# Reading a minibinder's interface with a PIN domain protein

The starting design is an 82-residue minibinder that rests mainly two of its helices against a bacterial PIN domain-containing protein. All structures and binding effects here come from computation, not experiment.

Target: MIYFLDTSYLVALTHSRDQFHQEAVSISKTLIQPIRLVTTSAVLMEFANMLSSPHLRGKAFNYIQLLKNDIHTEIVCVSEEQFESGLIMFGKYHDKEWGLVDCLSFLVMKEKGITLALTSDDHFEQAGFTTLLQL

Starting design: SLEEKKKEMYKILKKFLKQFLKDDDDDDDDFDDDDDDDDDDDRADDIIDEVAEYYFTQLAGGKMSLIQIIGDVTEILQKLKQ

Co-folded model of the target and the binder:
């Protein structure tokens, strides 16, 4: 199965004091083998920025290095075309609270035919995807 | 290349485990001794190598994903701190 890996899930999984940590760990054990992960460079930038304090930044660096070197994880480098399409989507949906990173994620998922997202963000369901860490 | 990614993954996994097991427990105090003069007890290094090899084998064999390994290690360390 192919799962999209979102920022909120990365934070929940890697930060044991996060309110969704236990659920993130539990959900990881329910995934269907073989497991393939897809994420974007924008998600990783957002994750790193959230953990940029001095005591967290070394951990964030190590987590990103693990993802970059995992043969079962694809990190999509956001192209100029994808960025422009994401920005158009971001400006178009005035009734949504979708961030630009979400819009880029939705475009990558649609382009690759990915329907399952590891996220606690209900924006993914609003966009028509199935989420695994939804309350 | 694929084989270079696997070798680098193993090195990073060992560093990741070492960070969890040595840095440990509290991150507010003596965190910044960048020189780890010691603590090198052969047993601690052997345990880290054993654990790293276990998880690397699970990952390479497709038995566990990276997110499952991260979750396992995080839970184990959390329980040890209690």
């Amino acid at each position: 199965m192919i799962y999209f890996l979102d920022t909120s899930y990365l934070v929940a999984l890697t930060h044991s004091r996060d309110q969704f940590h236990q659920e993130a760990v539990s959900i990881s054990k329910t995934l269907i083998q073989p497991i393939r992960l897809v994420t974007t460079s924008a998600v990783l930038m957002e994750f790193a920025n959230m953990l940029s304090s001095p005591h967290l930044r070394g951990k964030a660096f190590n987590y990103i290095q693990l993802l970059k070197n995992d043969i079962h994880t694809e990190i999509v480098c956001v192209s100029e075309e994808q960025f422009e399409s994401g920005l158009i989507m971001f400006g178009k949906y005035h009734d949504k609270e979708w961030g630009l990173v979400d819009c880029l994620s939705f475009l990558v998922m649609k382009e690759k035919g990915i329907t399952l997202a590891l996220t606690s963000d209900d924006h993914f369901e609003q966009a028509g995807f199935t989420t695994l860490l939804q309350l | 290349s694929l084989e270079e990614k696997k070798k680098e993954m193993y090195k990073i996994l060992k560093k990741f485990l070492k960070q969890f097991l040595k840095d440990d427990d509290d991150d507010d105090d003596d965190f910044d001794d960048d020189d780890d003069d010691d603590d090198d007890d052969d047993r601690a290094d052997d345990i880290i190598d054993e654990v790293a090899e276990y998880y690397f084998t699970q990952l390479a064999g497709g038995k566990m994903s990276l997110i499952q390994i991260i979750g396992d290690v995080t839970e184990i360390l959390q329980k040890l701190k209690q």

Binder helix 1 lays M9, I12 and F16 along the target helix that runs through N62, Y63, L66 and N69, and binder Q19 hydrogen-bonds to target N62. On binder helix 3, L66, I67 and I70 cover a largely hydrophobic patch that includes target Y9, L13, L37, Y63 and L67. Farther along, binder E75 forms a salt bridge with target K29.

Each variant is compared with the reference, meaning the best design so far.

## Helix 3 and the acidic loop

Problem: Would the L66I variant hurt the binder's grip on the target?

Solution: No, it is predicted to improve it, and the variant becomes the reference. Near the start of binder helix 3, leucine touches target L66, L67 and D70, while isoleucine gives up L67. Nearby, binder F20 gains target Y63, binder I67 gains target L5 and binder I70 gains target L66, though a backbone hydrogen bond to target H72 is lost. The benefit may come from the neighbouring side chains settling differently.

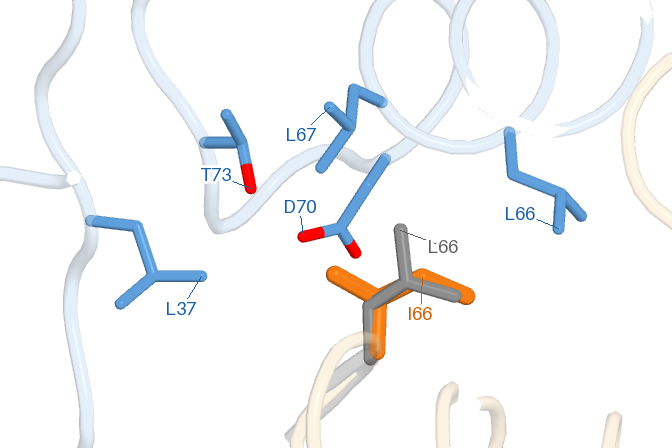
Binder L66I near target L37, L66, L67, D70 and T73, with the old side chain gray, the new one orange and target residues blue. Dashes in these pictures mark polar contacts in a single prediction; the discussion ignores those that don't recur across predictions.

Problem: What would you expect if D30P were applied to the binder?

Solution: Expect roughly unchanged binding, so the edit is not kept. Position 30 lies in the binder's long, aspartate-rich loop, and neither residue makes lasting contact with the target. Removing a charge and restricting the backbone here seem to matter little.

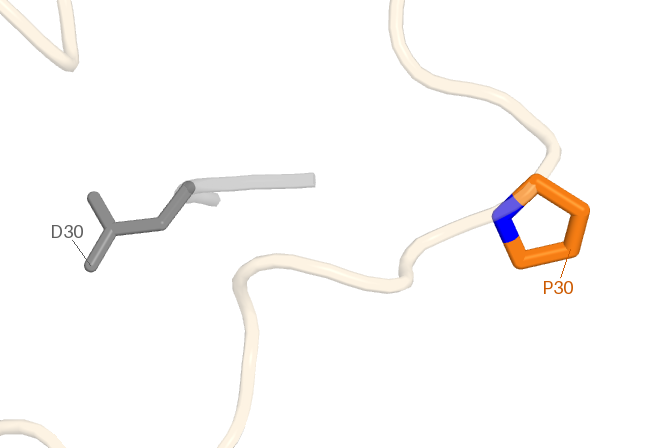
Binder D30P, with the old binder laid onto the new pose and no target residue close enough to draw.

Problem: If I66L, I67V and T74I were adopted together, would they be worth keeping?

Solution: Yes, predicted binding improves, and this variant becomes the reference. All three edits are on binder helix 3. The restored leucine reaches target Y63 and L67 and adds a backbone hydrogen bond to target D70. The shorter V67 loses target L5 but keeps Y9, L13, S28 and L37. I74 replaces a polar hydroxyl with hydrocarbon and touches target V25 as well as H21. The pose also shifts, bringing binder I12 and F16 against target N62. No single edit can be given the credit.

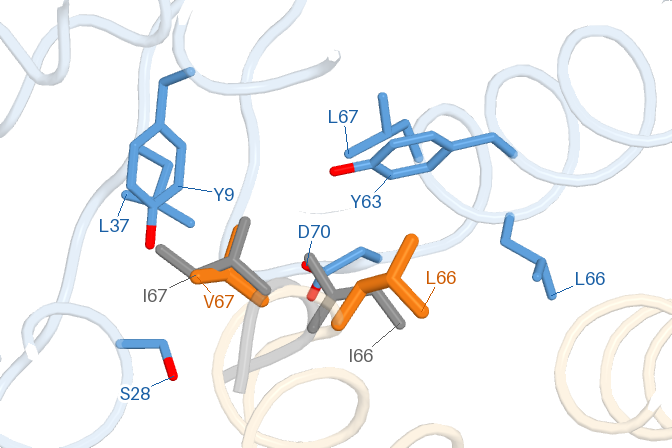
Binder I67V and I66L among target Y9, S28, L37, Y63, L66, L67 and D70.

## Helix 1 and the turn into helix 3

Problem: What happens to affinity when I12L is introduced into the binder?

Solution: Predicted affinity falls sharply, and the reference stands. On binder helix 1, isoleucine lies against target N62, Q65 and L66, whereas leucine trades N62 for N69. The binder shifts, and its F16 lets go of target K59 and N62. The two side chains are equally large, so isoleucine's branch near the backbone probably fits this surface better.

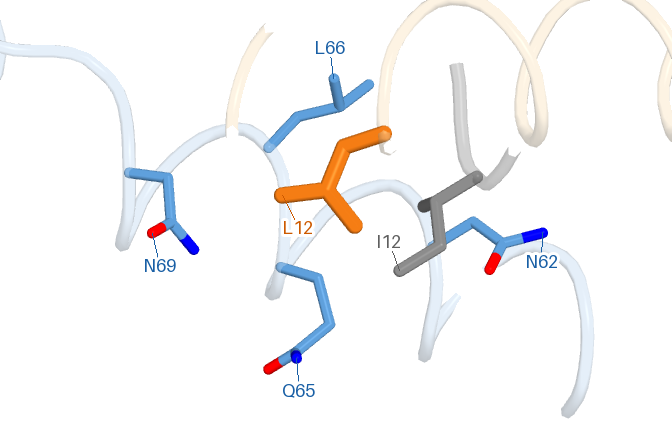
Binder I12L beside target N62, Q65, L66 and N69.

Problem: Should the combination of K15Y, G62P and G71Y be avoided?

Solution: Yes, predicted binding drops steeply, and the edits are discarded. In the reference, K15 on binder helix 1 only grazes target N62, and G71 on helix 3 brushes target V25, S28 and K29. G62, in the binder's turn before helix 3, makes a backbone hydrogen bond to target H72. The variant has no reliable placement on the target. Tyrosine could crowd the space at 71, or proline could distort the turn, but the effects cannot be separated.

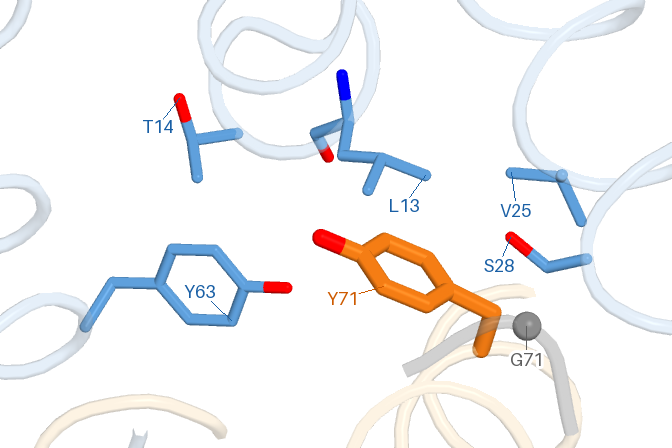
Binder G71Y with target L13, T14, V25, S28 and Y63.

Problem: Would G62F weaken the binder's hold on the target?

Solution: Yes, it is predicted to weaken it greatly, and glycine stays. This edit alone leaves the binder without a dependable pose. Glycine allows backbone angles that other residues resist, and the turn may need them to bond with target H72. That would also fit the result with proline.

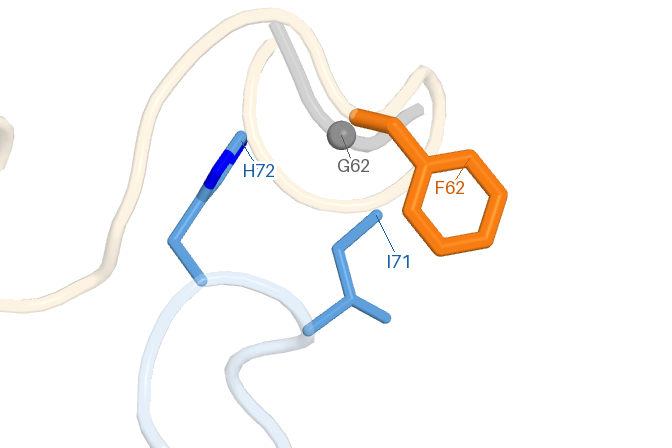
Binder G62F near target I71 and H72, with the variant laid onto the earlier design's pose.

Problem: What would you expect from applying M9S, Q19F and I70V together?

Solution: Expect much weaker binding, so none is carried forward. In the reference, binder M9 rests on target L66 and N69, binder Q19 hydrogen-bonds to target N62, and binder I70 covers target L13 and Y63. The edits shrink two hydrophobic side chains and replace a polar amide with a ring. The resulting pose is too uncertain to show which matters most.

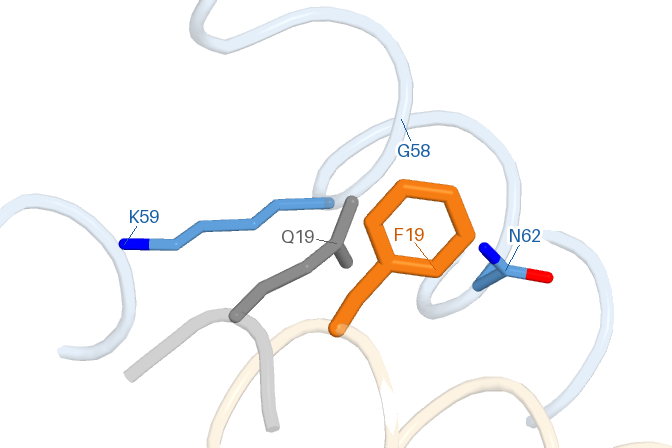
Binder Q19F beside target G58, K59 and N62.

Problem: If I12S, M64F and S65R were adopted, would they be worth keeping?

Solution: No, predicted binding declines markedly, and the reference is unchanged. The small, polar S12 on binder helix 1 keeps target L66 but loses N62 and Q65. In the binder's turn, M64 skims target D70 and H72, while F64 finds no stable partner. R65 keeps serine's contact with target H72 and adds a hydrogen bond to the backbone of target I35. Lost packing at 12 is a plausible cause, though this variant does not isolate it.

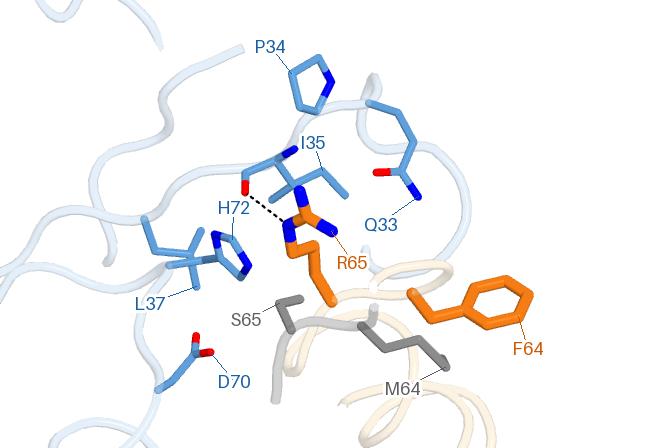
Binder S65R and M64F near target Q33, P34, I35, L37, D70 and H72.

## The patch around target K59 and N62

Problem: What happens to affinity when the binder carries Q19E?

Solution: Predicted affinity falls a long way, so glutamine stays. Near the end of binder helix 1, Q19 leans on target K59 and hydrogen-bonds to target N62. Glutamate makes only glancing contact and forms no salt bridge with the lysine. The pose moves, and binder I12 and F16 also lose target N62. Glutamine's amide can donate a hydrogen bond, which a carboxylate cannot, and that may be what holds this end of the helix.

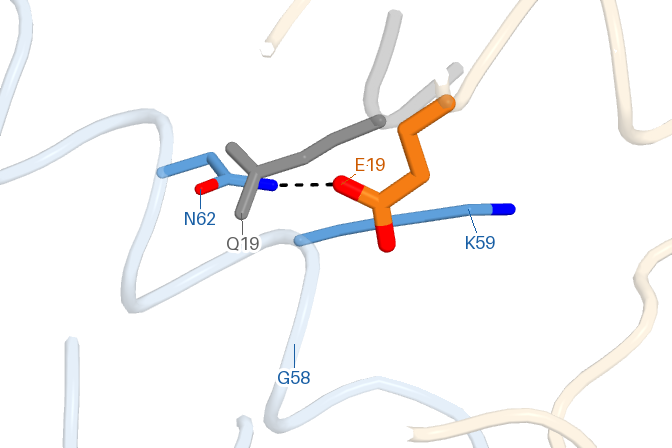
Binder Q19E near target G58, K59 and N62, with the old binder laid onto the new pose.

Problem: Should F16L be avoided?

Solution: Not necessarily; it is predicted to be neutral, and the reference keeps F16. From binder helix 1, leucine reaches the same target residues as phenylalanine: K59, N62, Y63 and L66. Elsewhere, binder V67 loses target L13. An aromatic ring appears to be optional at 16.

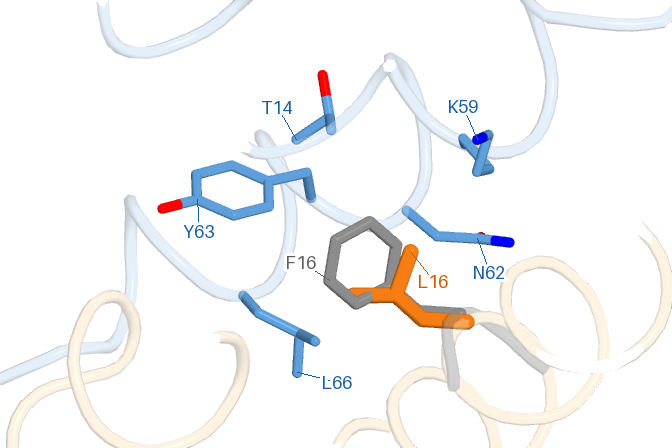
Binder F16L among target T14, K59, N62, Y63 and L66.

Problem: Would the F16A variant hurt the binder's grip?

Solution: Yes, modelled binding is far weaker, and the edit is dropped. Alanine retains target N62 but cannot reach K59, Y63 or L66, and binder I12 loses target N62. Set beside the leucine result, this suggests that position 16 needs enough hydrophobic bulk to span the patch.

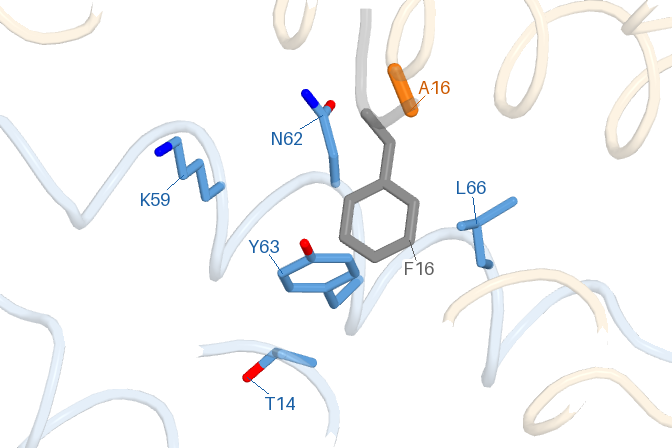
Binder F16A with target T14, K59, N62, Y63 and L66.

Problem: What would you expect if Q19H were applied to the binder?

Solution: Expect much weaker binding, which leaves the reference in place. No trustworthy pose emerges, so histidine's contacts are unknown. It can donate a hydrogen bond, but its rigid ring may not reach target N62 as glutamine does. Together with the glutamate and phenylalanine variants, this points to a need for both the right chemistry and the right shape.

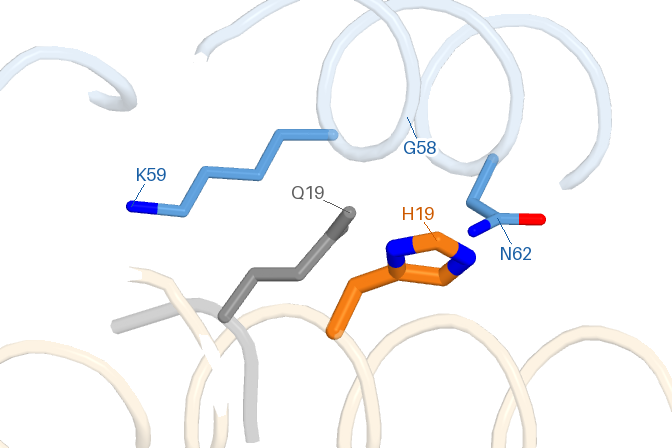
Binder Q19H beside target G58, K59 and N62.

## Helix 2 and the surrounding interface

Problem: If L59F were adopted, would it be worth keeping?

Solution: Yes, predicted binding improves, and the variant becomes the reference. On binder helix 2, leucine touches only target D70, while the larger ring also covers target L66 and N69. Binder L66 loses its packing against target D70. In the acidic loop, binder D23 gains a salt bridge with target R17, and binder D24 and D25 meet target H15 and R17 respectively. The ring's wider coverage is the most direct explanation.

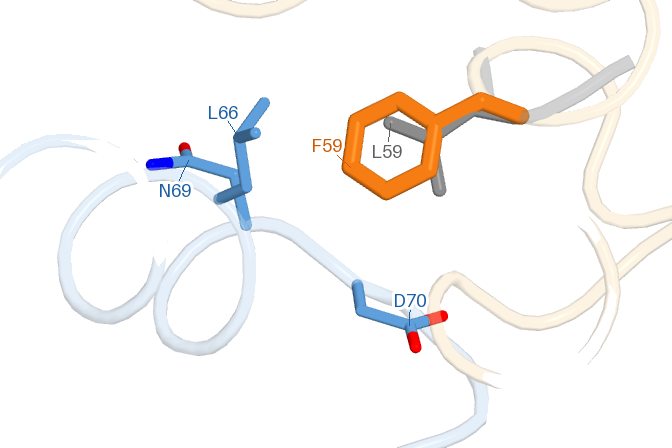
Binder L59F against target L66, N69 and D70.

Problem: What happens to affinity when I12L is introduced with F59 in place?

Solution: Predicted affinity falls, though less steeply than before, and isoleucine stays. This time leucine keeps target N62, Q65 and L66, and the only contact lost is between binder D24 and target H15. The contacts do not readily explain the decline, but both comparisons favor isoleucine's shape.

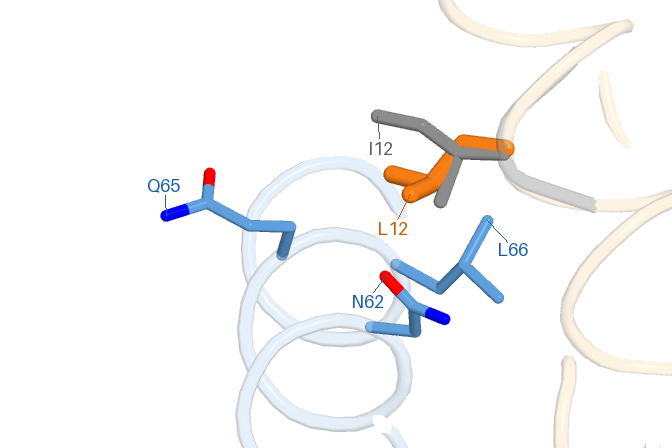
Binder I12L next to target N62, Q65 and L66.

Problem: Should M64N be avoided?

Solution: Yes, computed binding drops sharply, and the edit is set aside. Methionine in the binder's turn hardly meets the target, whereas asparagine adds a hydrogen bond to target Q33. The acidic loop also rearranges, with binder D23 leaving target R17 for K59. These changes give no clear cause, although methionine may help support the turn itself.

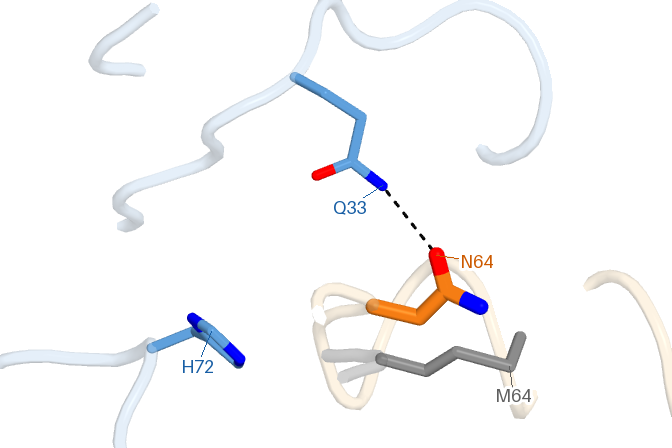
Binder M64N near target Q33 and H72.

Problem: Would F16L hurt the grip of the reference that carries F59?

Solution: No, binding is predicted to hold steady, and F16 is retained. Leucine again matches the ring's contacts with target K59, N62, Y63 and L66. Binder D23 loses target R17 and binder D24 loses target H15, which suggests that these loop contacts are dispensable.

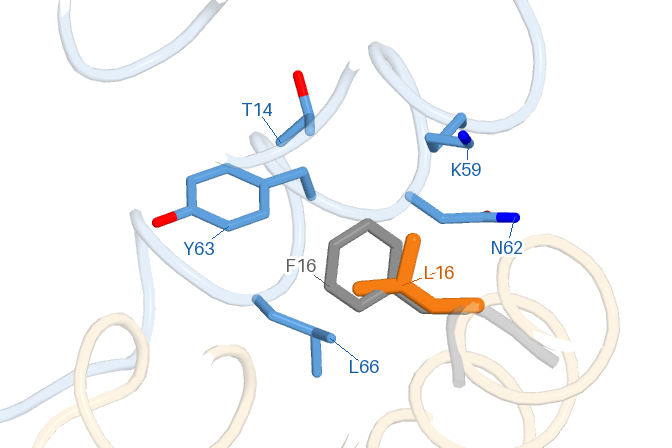
Binder F16L beside target T14, K59, N62, Y63 and L66.

Problem: What would you expect if I70Q were applied to the binder?

Solution: Expect far weaker binding, so isoleucine stays. From binder helix 3, glutamine still touches target L13 and Y63 and adds hydrogen bonds to target T14 and Y63, while the acidic loop changes partners. Burying an amide means stripping away its water, and the new bonds probably do not repay that cost in a hydrophobic site.

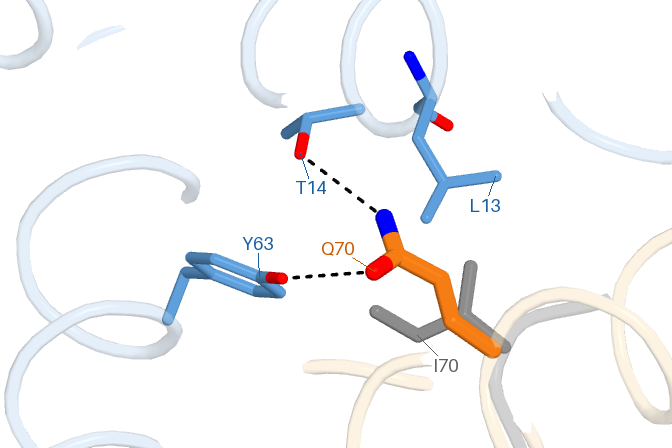
Binder I70Q among target L13, T14 and Y63.

## What the target wants from a binder

The best design differs from the start by L59F, I67V and T74I. It is predicted to bind far better, with a confidently modelled interface.

Final design: SLEEKKKEMYKILKKFLKQFLKDDDDDDDDFDDDDDDDDDDDRADDIIDEVAEYYFTQFAGGKMSLVQIIGDVIEILQKLKQ

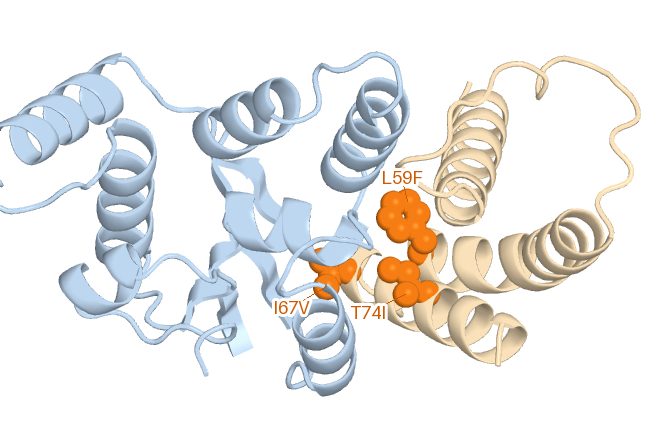
The whole final complex, with the target pale blue, the binder pale orange and side chains that differ from the start as orange spheres.

The predictions favor hydrophobic cover for the target helix bearing N62, Y63 and L66: isoleucine at binder position 12, phenylalanine or leucine at 16, and phenylalanine at 59. They also favor glutamine at binder 19, bonded to target N62, and glycine at binder 62, whose backbone meets target H72.

Along binder helix 3, they favor aliphatic side chains, with I70 over target L13 and Y63, and L66, V67 and I74 supported as a set. The acidic loop's contacts come and go, and appear less dependable.

The predictions argue against shrinking binder position 16 to alanine, putting leucine at 12, or replacing Q19 or G62. They also disfavor polar amides at binder 64 and 70, where predicted binding falls despite new hydrogen bonds.